# Mutating a nanobody against a Eubacteriales helix-turn-helix regulator

The target was a helix-turn-helix transcriptional regulator from Eubacteriales.

Target sequence: MGKELQKRKERRGNTLHVDVNRLKGKTVERGMTGEEMAKELGISQSTYYRKLGSGGVTFTLAQTFKIADILNLSESERIAIFFAD

Starting nanobody, numbered sequentially rather than by an antibody scheme: QVQLVESGGGLVQAGGSLRLSCAASGFTGSIIGDWWYRQAPGKEREWVAAIFKRSGRAWYADSVKGRFTISRDNAKNTVYLQMNSLKPEDTAVYYCNVLERTGPNQFEEYWGQGTQVTVSA

Backbone model:
């Protein structure tokens, strides 16, 4: 438990608090699969699901904004998902 | 050619203030926003604050809320980080990061070279 949490705290490049549940919900709402999201991001399926499983905090900033474009998110939706407090 | 230049770091006593600047030039696309990060010796780089260019909305890490303020001068493409009530724990190299939209679904991140902030007890 503690060692896994410490390893996850080592994440780099992420500037955002990510609401992964809202991200998953929005993905389904837009009729997208994780496979399609990974393809659009230019990463493997396994990489995409691993980043989601890690709380979304390993997405780079550029990746989070690319996701927002792919899902056609409004500014309010981007903030709710990627700047969650 | 994109360039980011951080400045304003230095040595200050606990309780003091510093103002960091990050001047951006050479962008051909639309700047989305600016992020500040810091990295203390032996620690992972951590996010500090962010500001969106269009809306002016700002967000802060819990460790700096109420003490730091991020702002932007859009005419000069310069972002500022006003750091008040500084603590020794704020000692780090501070980096600015700018996100640029270069096309549909296309974004680039740019990093400055960092400016040292040292807060003595």
């Amino acid at each position: 438990m503690g060692k896994e949490l410490q390893k996850r705290k080592e994440r780099r490049g992420n500037t955002l608090h990510v609401d992964v549940n809202r991200l998953k919900g929005k993905t389904v709402e837009r009729g997208m699969t994780g496979e399609e999201m990974a393809k659009e991001l230019g990463i493997s399926q396994s990489t995409y699901y691993r980043k989601l499983g890690s709380g979304g905090v390993t997405f780079t900033l550029a990746q989070t904004f690319k996701i927002a474009d792919i899902l056609n998110l409004s500014e309010s939706e981007r903030i709710a998902i990627f700047f969650a407090d | 050619q994109v360039q980011l230049v951080e400045s304003g770091g230095g040595l200050v006593q606990a309780g003091g203030s510093l103002r960091l600047s990050c001047a951006a030039s050479g962008f051909t696309g639309s700047i989305i926003g600016d992020w500040w990060y810091r990295q203390a010796p032996g620690k992972e780089r951590e996010w500090v604050a962010a500001i969106f260019k269009r809306s002016g909305r700002a967000w802060y890490a819990d460790s700096v809320k109420g003490r730091f303020t991020i702002s932007r001068d859009n005419a000069k493409n310069t972002v500022y980080l006003q750091m008040n009530s500084l603590k020794p724990e704020d000692t780090a190299v501070y980096y600015c990061n700018v996100l640029e939209r270069t096309g549909p679904n296309q974004f680039e991140e740019y990093w400055g070279q960092g400016t040292q902030v040292t807060v003595s007890a």

Every structure and binding verdict here came from computation, not from experiment.

## 1. F52I/N105R

With F52I/N105R, predicted binding held about steady, and the starting design stayed. In CDR2, F52 had rested against target F65 and F83, whereas I52 met F65 and R78. In CDR3, N105 had touched target K66 and made a backbone hydrogen bond to D69, while R105 formed a salt bridge with target E40 instead. The pose shifted and other contacts came and went, so gains and losses may have cancelled.

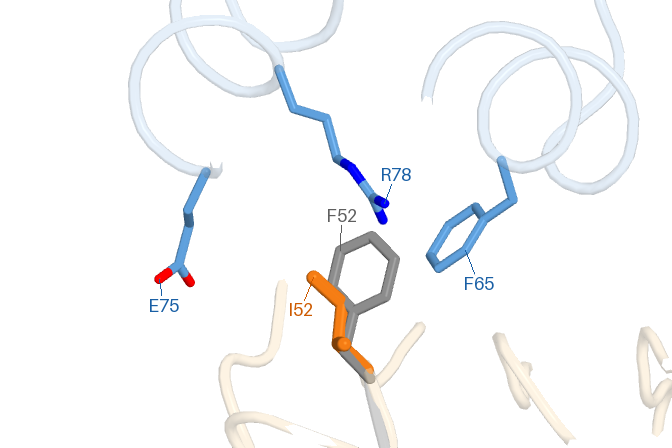
F52I near target F65, E75 and R78, with the old binder overlaid on the new pose, the old side chain gray, the new one orange and target residues blue. The close-ups each come from a single predicted structure, whose polar contacts are dashed; the text goes by what most predictions agree on, which may be fewer bonds.

## 2. F52K/K53Y

With F52K/K53Y applied, predicted binding was reduced, and the pair was dropped. The variant could not be placed reliably on the target. Binder K53 had made no stable contact, so the likelier cause was putting a charge where F52 had met the rings of target F65 and F83.

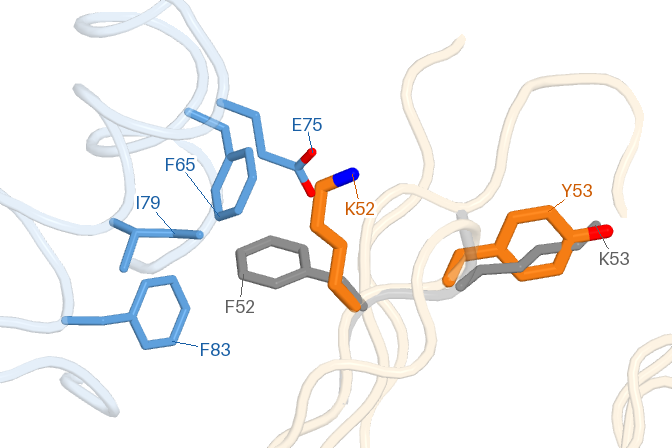
F52K/K53Y overlaid on the earlier pose, near target F65, E75, I79 and F83.

## 3. N97Q/N105K

Versus the best design so far, N97Q/N105K was predicted to bind better, and both CDR3 mutations were kept. N97 had only grazed target L61, and the longer glutamine settled against it. K105 preserved the contact with target K66 and the backbone hydrogen bond to D69, while adding packing on I70 and a salt bridge with E40. Extra reach plausibly helped at both positions, but neither was tested alone.

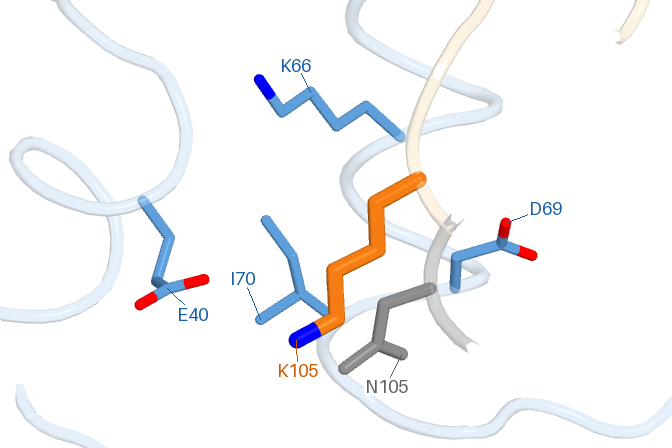
N105K with target E40, K66, D69 and I70.

## 4. I32V/S55V

I32V/S55V seemed to hurt predicted binding badly and was set aside. In CDR1, I32 had leaned on target F65, while S55 in CDR2 had no consistent partner in the step 3 design. Valine shortens the first side chain and removes the hydroxyl from the second, but no dependable pose emerged to explain so large a drop.

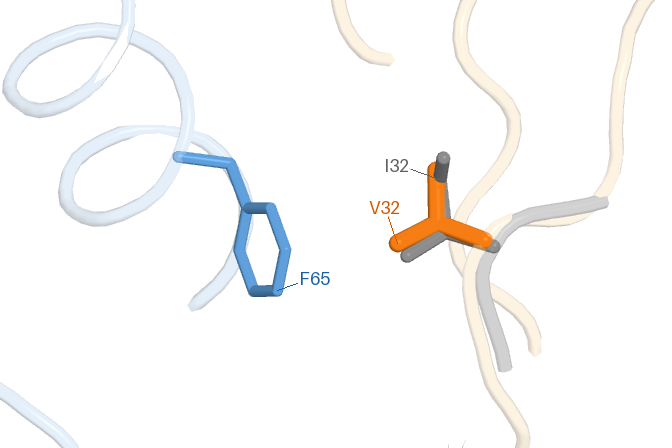
I32V overlaid on the earlier pose, beside target F65.

## 5. I32V/R54K/S55V

In the I32V/R54K/S55V variant, modelled recognition of the target was poorer, so the step 3 design stayed. V32 still reached target F65, V55 brushed target E75, and binder position 54 had no lasting contact before or after. The pose moved, separating W35 from target F83, and Q97 and L99 from target L61. That lost hydrophobic packing may explain the decline.

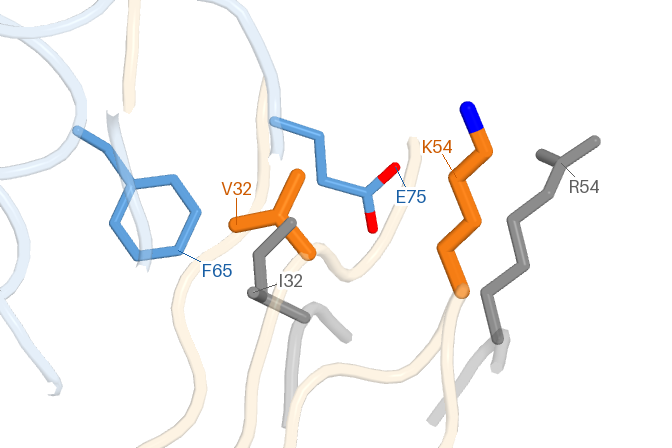
I32V/R54K with target F65 and E75.

## 6. I32V/F52L/S55V

With I32V/F52L/S55V, predicted binding improved, and all three mutations were carried forward. V32 stayed on target F65, L52 retained the phenylalanine's contacts with target F65 and F83, and V55 now lay against target E75.

This variant differed from step 4 only by F52L, so leucine made the difference alongside these valines. Its partners were unchanged, which suggests that a smaller, more flexible hydrophobe simply fitted them better.

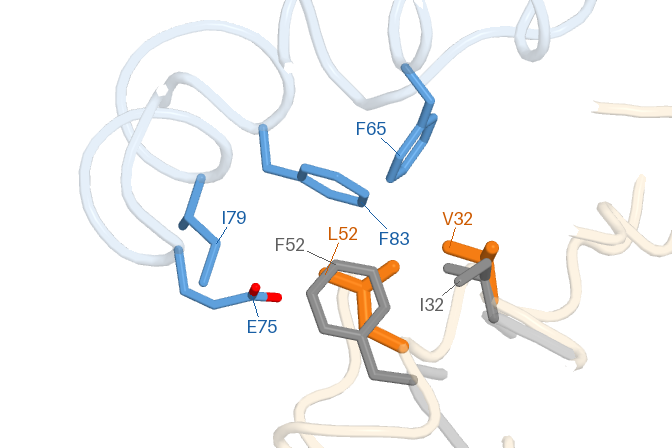
I32V/F52L with target F65, E75, I79 and F83.

## 7. Q97W/F107L

With Q97W/F107L applied, binding was expected to be greatly reduced, and neither mutation was kept. In CDR3, Q97 had touched target L61, and F107 had spanned A62, F65, K66 and D69 along a target helix. No reliable pose was found. Tryptophan may have been too bulky, or leucine too small to cover that stretch.

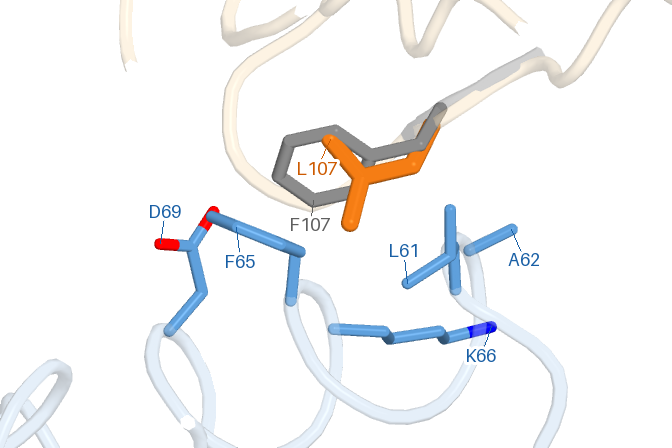
F107L overlaid on the earlier pose, near target L61, A62, F65, K66 and D69.

## 8. F107L/E109R

Versus the best design so far, F107L/E109R was predicted to bind far worse and was discarded. Binder E109 had hydrogen-bonded to target T60 and the backbone of L61 and A62. Exposed backbone NH groups at the start of a helix suit a carboxylate, and arginine cannot accept their hydrogen bonds. That explanation remained an inference, since the pose was uncertain and the F107 ring was also gone.

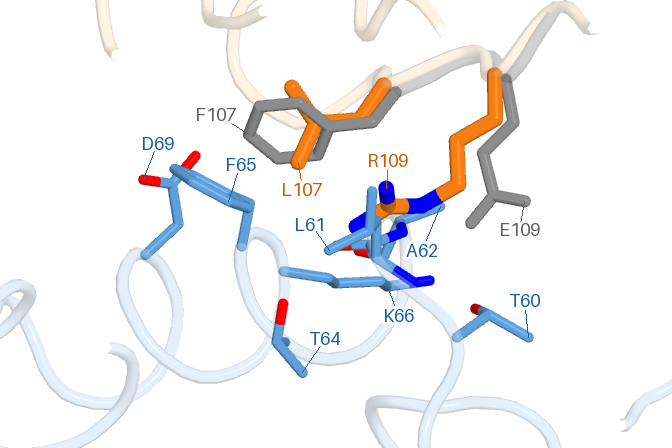
F107L/E109R overlaid on the earlier pose, near target T60, L61, A62, F65, K66 and D69.

## 9. V55L/Q97I/F107L

V55L/Q97I/F107L appeared to damage computed binding severely and was rejected. It enlarged the side chain facing target E75, put a branched one beside target L61, and again removed the ring covering the target helix. The new contacts could not be established. F107L became the common suspect in steps 7 to 9, though it was never isolated.

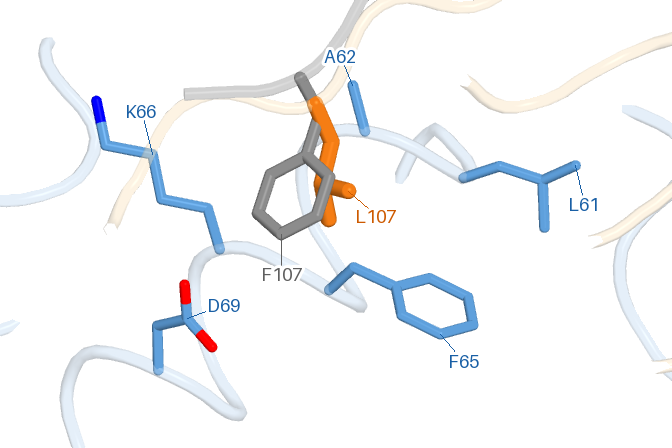
F107L overlaid on the earlier pose, beside target L61, A62, F65, K66 and D69.

## 10. R54K/R57K

In the R54K/R57K variant, predicted recognition of the target was better, and it became the best design so far. Both CDR2 mutations preserved positive charge at the edge of the interface. Position 54 skimmed target E75 before and after, while position 57 lost a marginal contact with target I79. These contacts did not explain the gain.

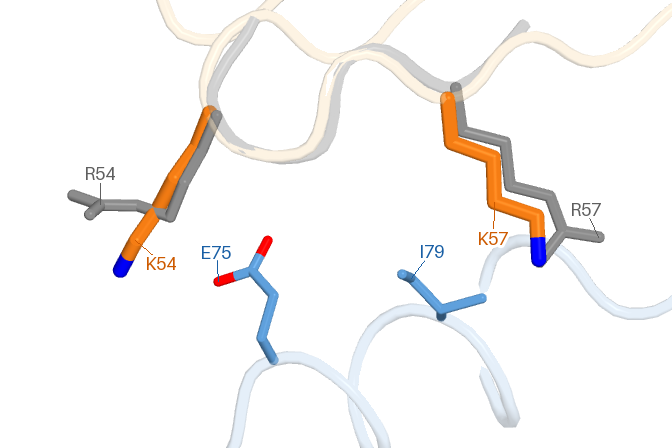
R54K/R57K with target E75 and I79.

## 11. L52R/W59I/P104R

With L52R/W59I/P104R, modelled binding weakened sharply, and the step 10 design stayed. R52 kept target F65 and hydrogen-bonded to the backbone of L73, but left F83 and sat against the like-charged R78. Also in CDR2, W59 had covered target I79 and F83, whereas I59 reached only F83. In CDR3, R104 traded proline's faint contact with target D69 for a salt bridge with E40.

The nanobody shifted, bringing its framework W47 onto target L61 and F83 but pulling its Q97 and L99 off L61. The new contacts apparently could not offset the repulsion and lost packing.

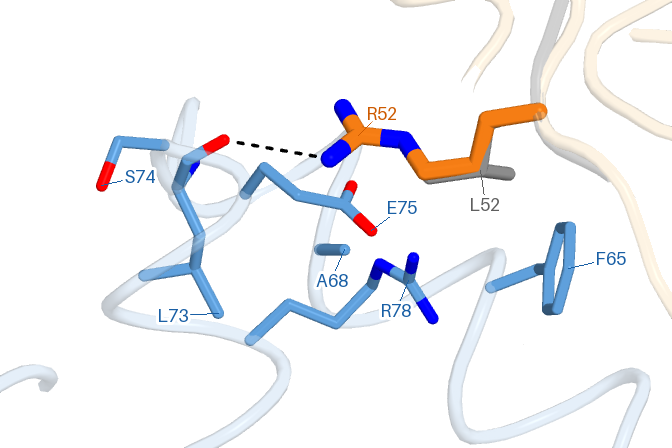
L52R near target F65, L73, E75 and R78, with the old binder overlaid on the new pose.

## 12. V32H/L99E/K105G

With V32H/L99E/K105G applied, predicted binding fell steeply, and the set was dropped. V32 had touched target F65, and L99 in CDR3 had nestled against target L61, A62 and F65, a nonpolar surface where burying glutamate should be costly. Glycine also removed the K105 side chain that paired with target E40. Without a trustworthy pose, any of these remained a possible cause.

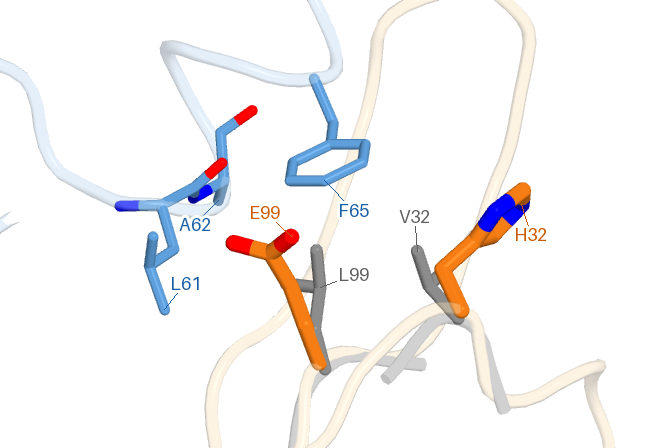
V32H/L99E overlaid on the earlier pose, near target L61, A62 and F65.

## 13. W35M/V55Y/W59M

Versus the best design so far, W35M/V55Y/W59M bound far worse in the prediction and was not kept. In CDR1, W35 had bridged target L61, F65 and F83, but M35 held only L61. M59 kept target F83 and lost I79, which binder Y55 picked up alongside target E75. The pose also moved, and the losses included the hydrogen bond from E109 to target T60. Slender methionines probably could not replace the broad tryptophan rings.

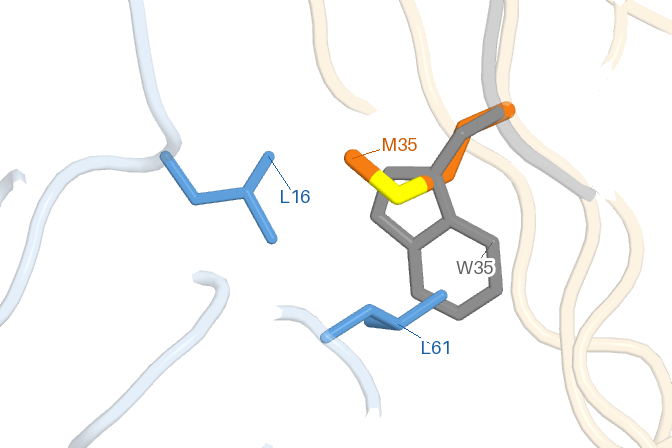
W35M near target L16 and L61, with the old binder overlaid on the new pose.

## 14. A50R/L99H/R101K

A50R/L99H/R101K looked very harmful to predicted binding and was discarded. No clear pose emerged. In CDR2, A50 had sat just within reach of target F83, perhaps leaving little room for arginine. H99 brought polarity to the leucine's site on target L61, A62 and F65. In CDR3, R101 had formed a salt bridge with target D69, which lysine might not have reproduced despite its matching charge.

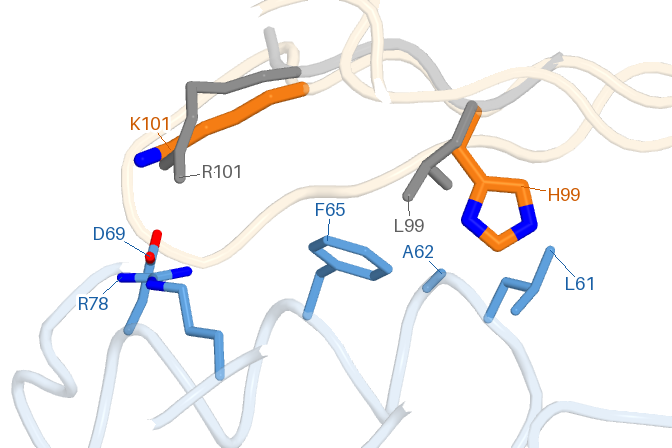
L99H/R101K overlaid on the earlier pose, near target L61, A62, F65, D69 and R78.

## 15. L52Y/K105R

In the L52Y/K105R variant, computed recognition was much poorer, and neither mutation was retained. Y52 stayed on target F65 but exchanged F83 for packing and a hydrogen bond with E75. R105 preserved the lysine's interactions with target E40, D69 and I70 but lost K66. Framework D62 newly touched target R12. Leaving target F83 and K66 may have mattered, although these modest changes only partly accounted for the size of the drop.

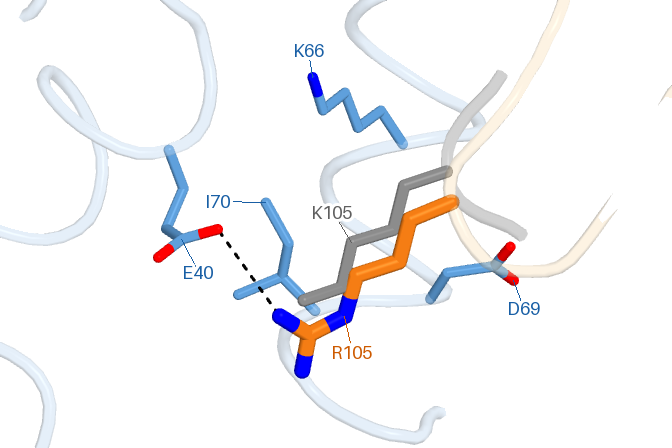
K105R with target E40, K66, D69 and I70.

## 16. L52F/K105T/F107L

With L52F/K105T/F107L, predicted binding weakened greatly, and the variant was rejected. F52 added target I79 to F65 and F83, but CDR3 lost ground as the pose shifted. T105 gave up the salt bridge with target E40 and merely grazed D69. L107 kept target F65 and K66 but lost A62 and D69, supporting the idea that leucine covered too little of the helix.

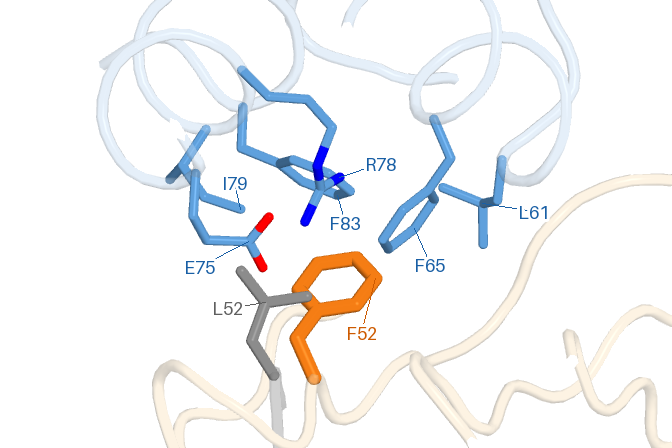
L52F with target L61, F65, E75, R78, I79 and F83.

## 17. A50Y/L99R

With A50Y/L99R applied, expected binding was severely reduced, and the pair was set aside. The complex had no convincing pose. Tyrosine may have crowded target F83 where alanine had fitted, while arginine replaced the leucine on target L61, A62 and F65 with a charge that this nonpolar patch would probably resist.

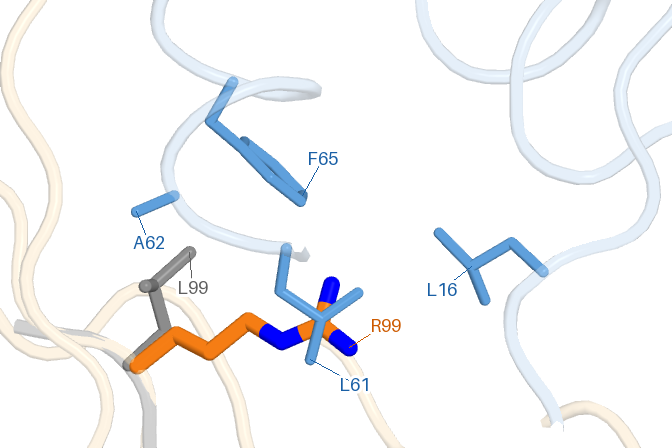
L99R overlaid on the earlier pose, near target L16, L61, A62 and F65.

## 18. V32A/L99M/R101P

Versus the best design so far, V32A/L99M/R101P was modelled as a far weaker binder and was dropped. Its placement was unresolved. Alanine offered target F65 less surface than valine had, and methionine kept position 99 hydrophobic but changed its shape. Proline removed the charge that had paired with target D69 and may also have distorted CDR3.

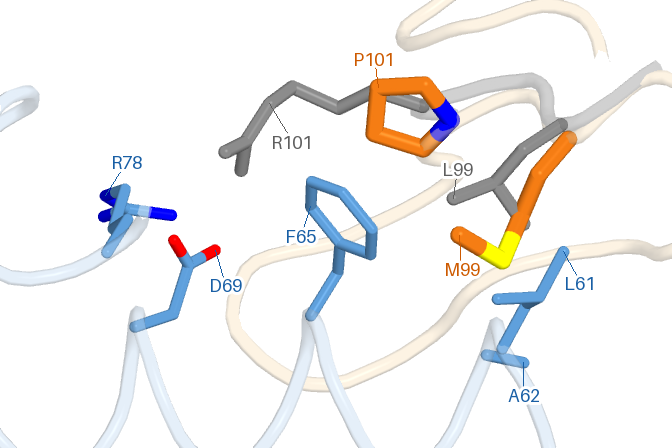
L99M/R101P overlaid on the earlier pose, near target L61, A62, F65, D69 and R78.

## 19. Q97N/K105T

Q97N/K105T seemed to cost a great deal of predicted binding and was not adopted. It shortened both side chains introduced in step 3: Q97, which had reached target L61, and K105, which had reached target E40, K66 and I70. Lost reach was a plausible cause, though there was no reliable pose to confirm it.

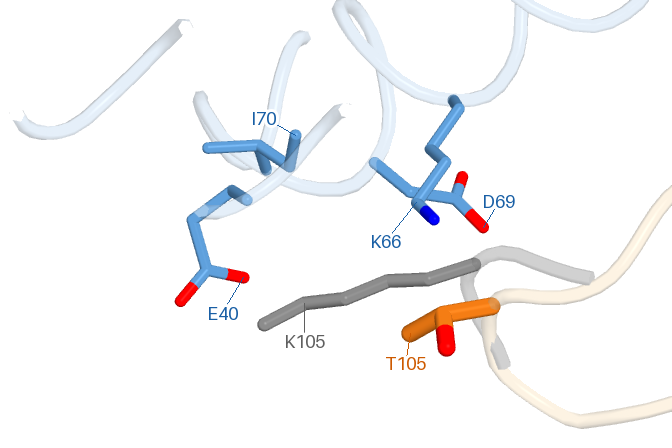
K105T overlaid on the earlier pose, near target E40, K66, D69 and I70.

## The final design and what the target wants

The overall best was the step 10 design, carrying I32V/F52L/R54K/S55V/R57K/N97Q/N105K. It was predicted to bind far better than the start, and its interface was modelled with confidence.

Final sequence: QVQLVESGGGLVQAGGSLRLSCAASGFTGSIVGDWWYRQAPGKEREWVAAILKKVGKAWYADSVKGRFTISRDNAKNTVYLQMNSLKPEDTAVYYCQVLERTGPKQFEEYWGQGTQVTVSA

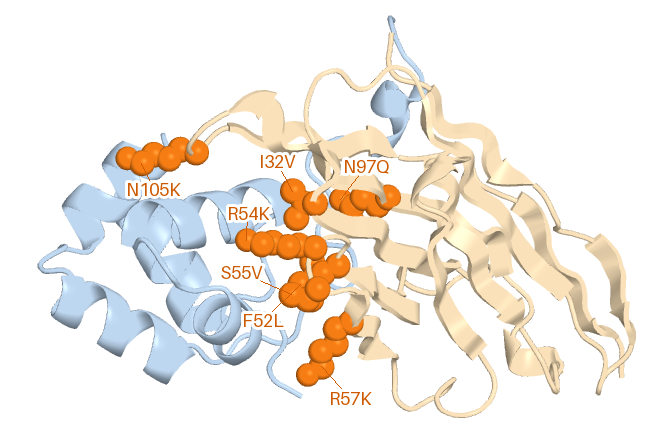
The final complex, with the target pale blue, the binder pale orange and the side chains that differ from the start as orange spheres.

The predictions favored broad hydrophobic cover over target L61, A62, F65, I79 and F83. On the binder, that meant large aromatics at W35, W59 and F107, leucines at 52 and 99, and a small hydrophobe at V32. Q97 added reach to target L61, and V55 rested on target E75.

Around that core, they favored well-placed charges: K105 for target E40, R101 for target D69, and the E109 carboxylate for target T60 and the backbone of L61 and A62. Lysines were preferred as a pair at binder positions 54 and 57, for no evident structural reason.

Because the mutations came in groups, most single-position lessons are inferences. Within that limit, the predictions argued against charged or polar side chains at binder positions 52 and 99, bulk at 50, smaller replacements for the aromatics at 35, 59 and 107, and short residues at 105. They also disfavored gaining a polar contact at the expense of core packing.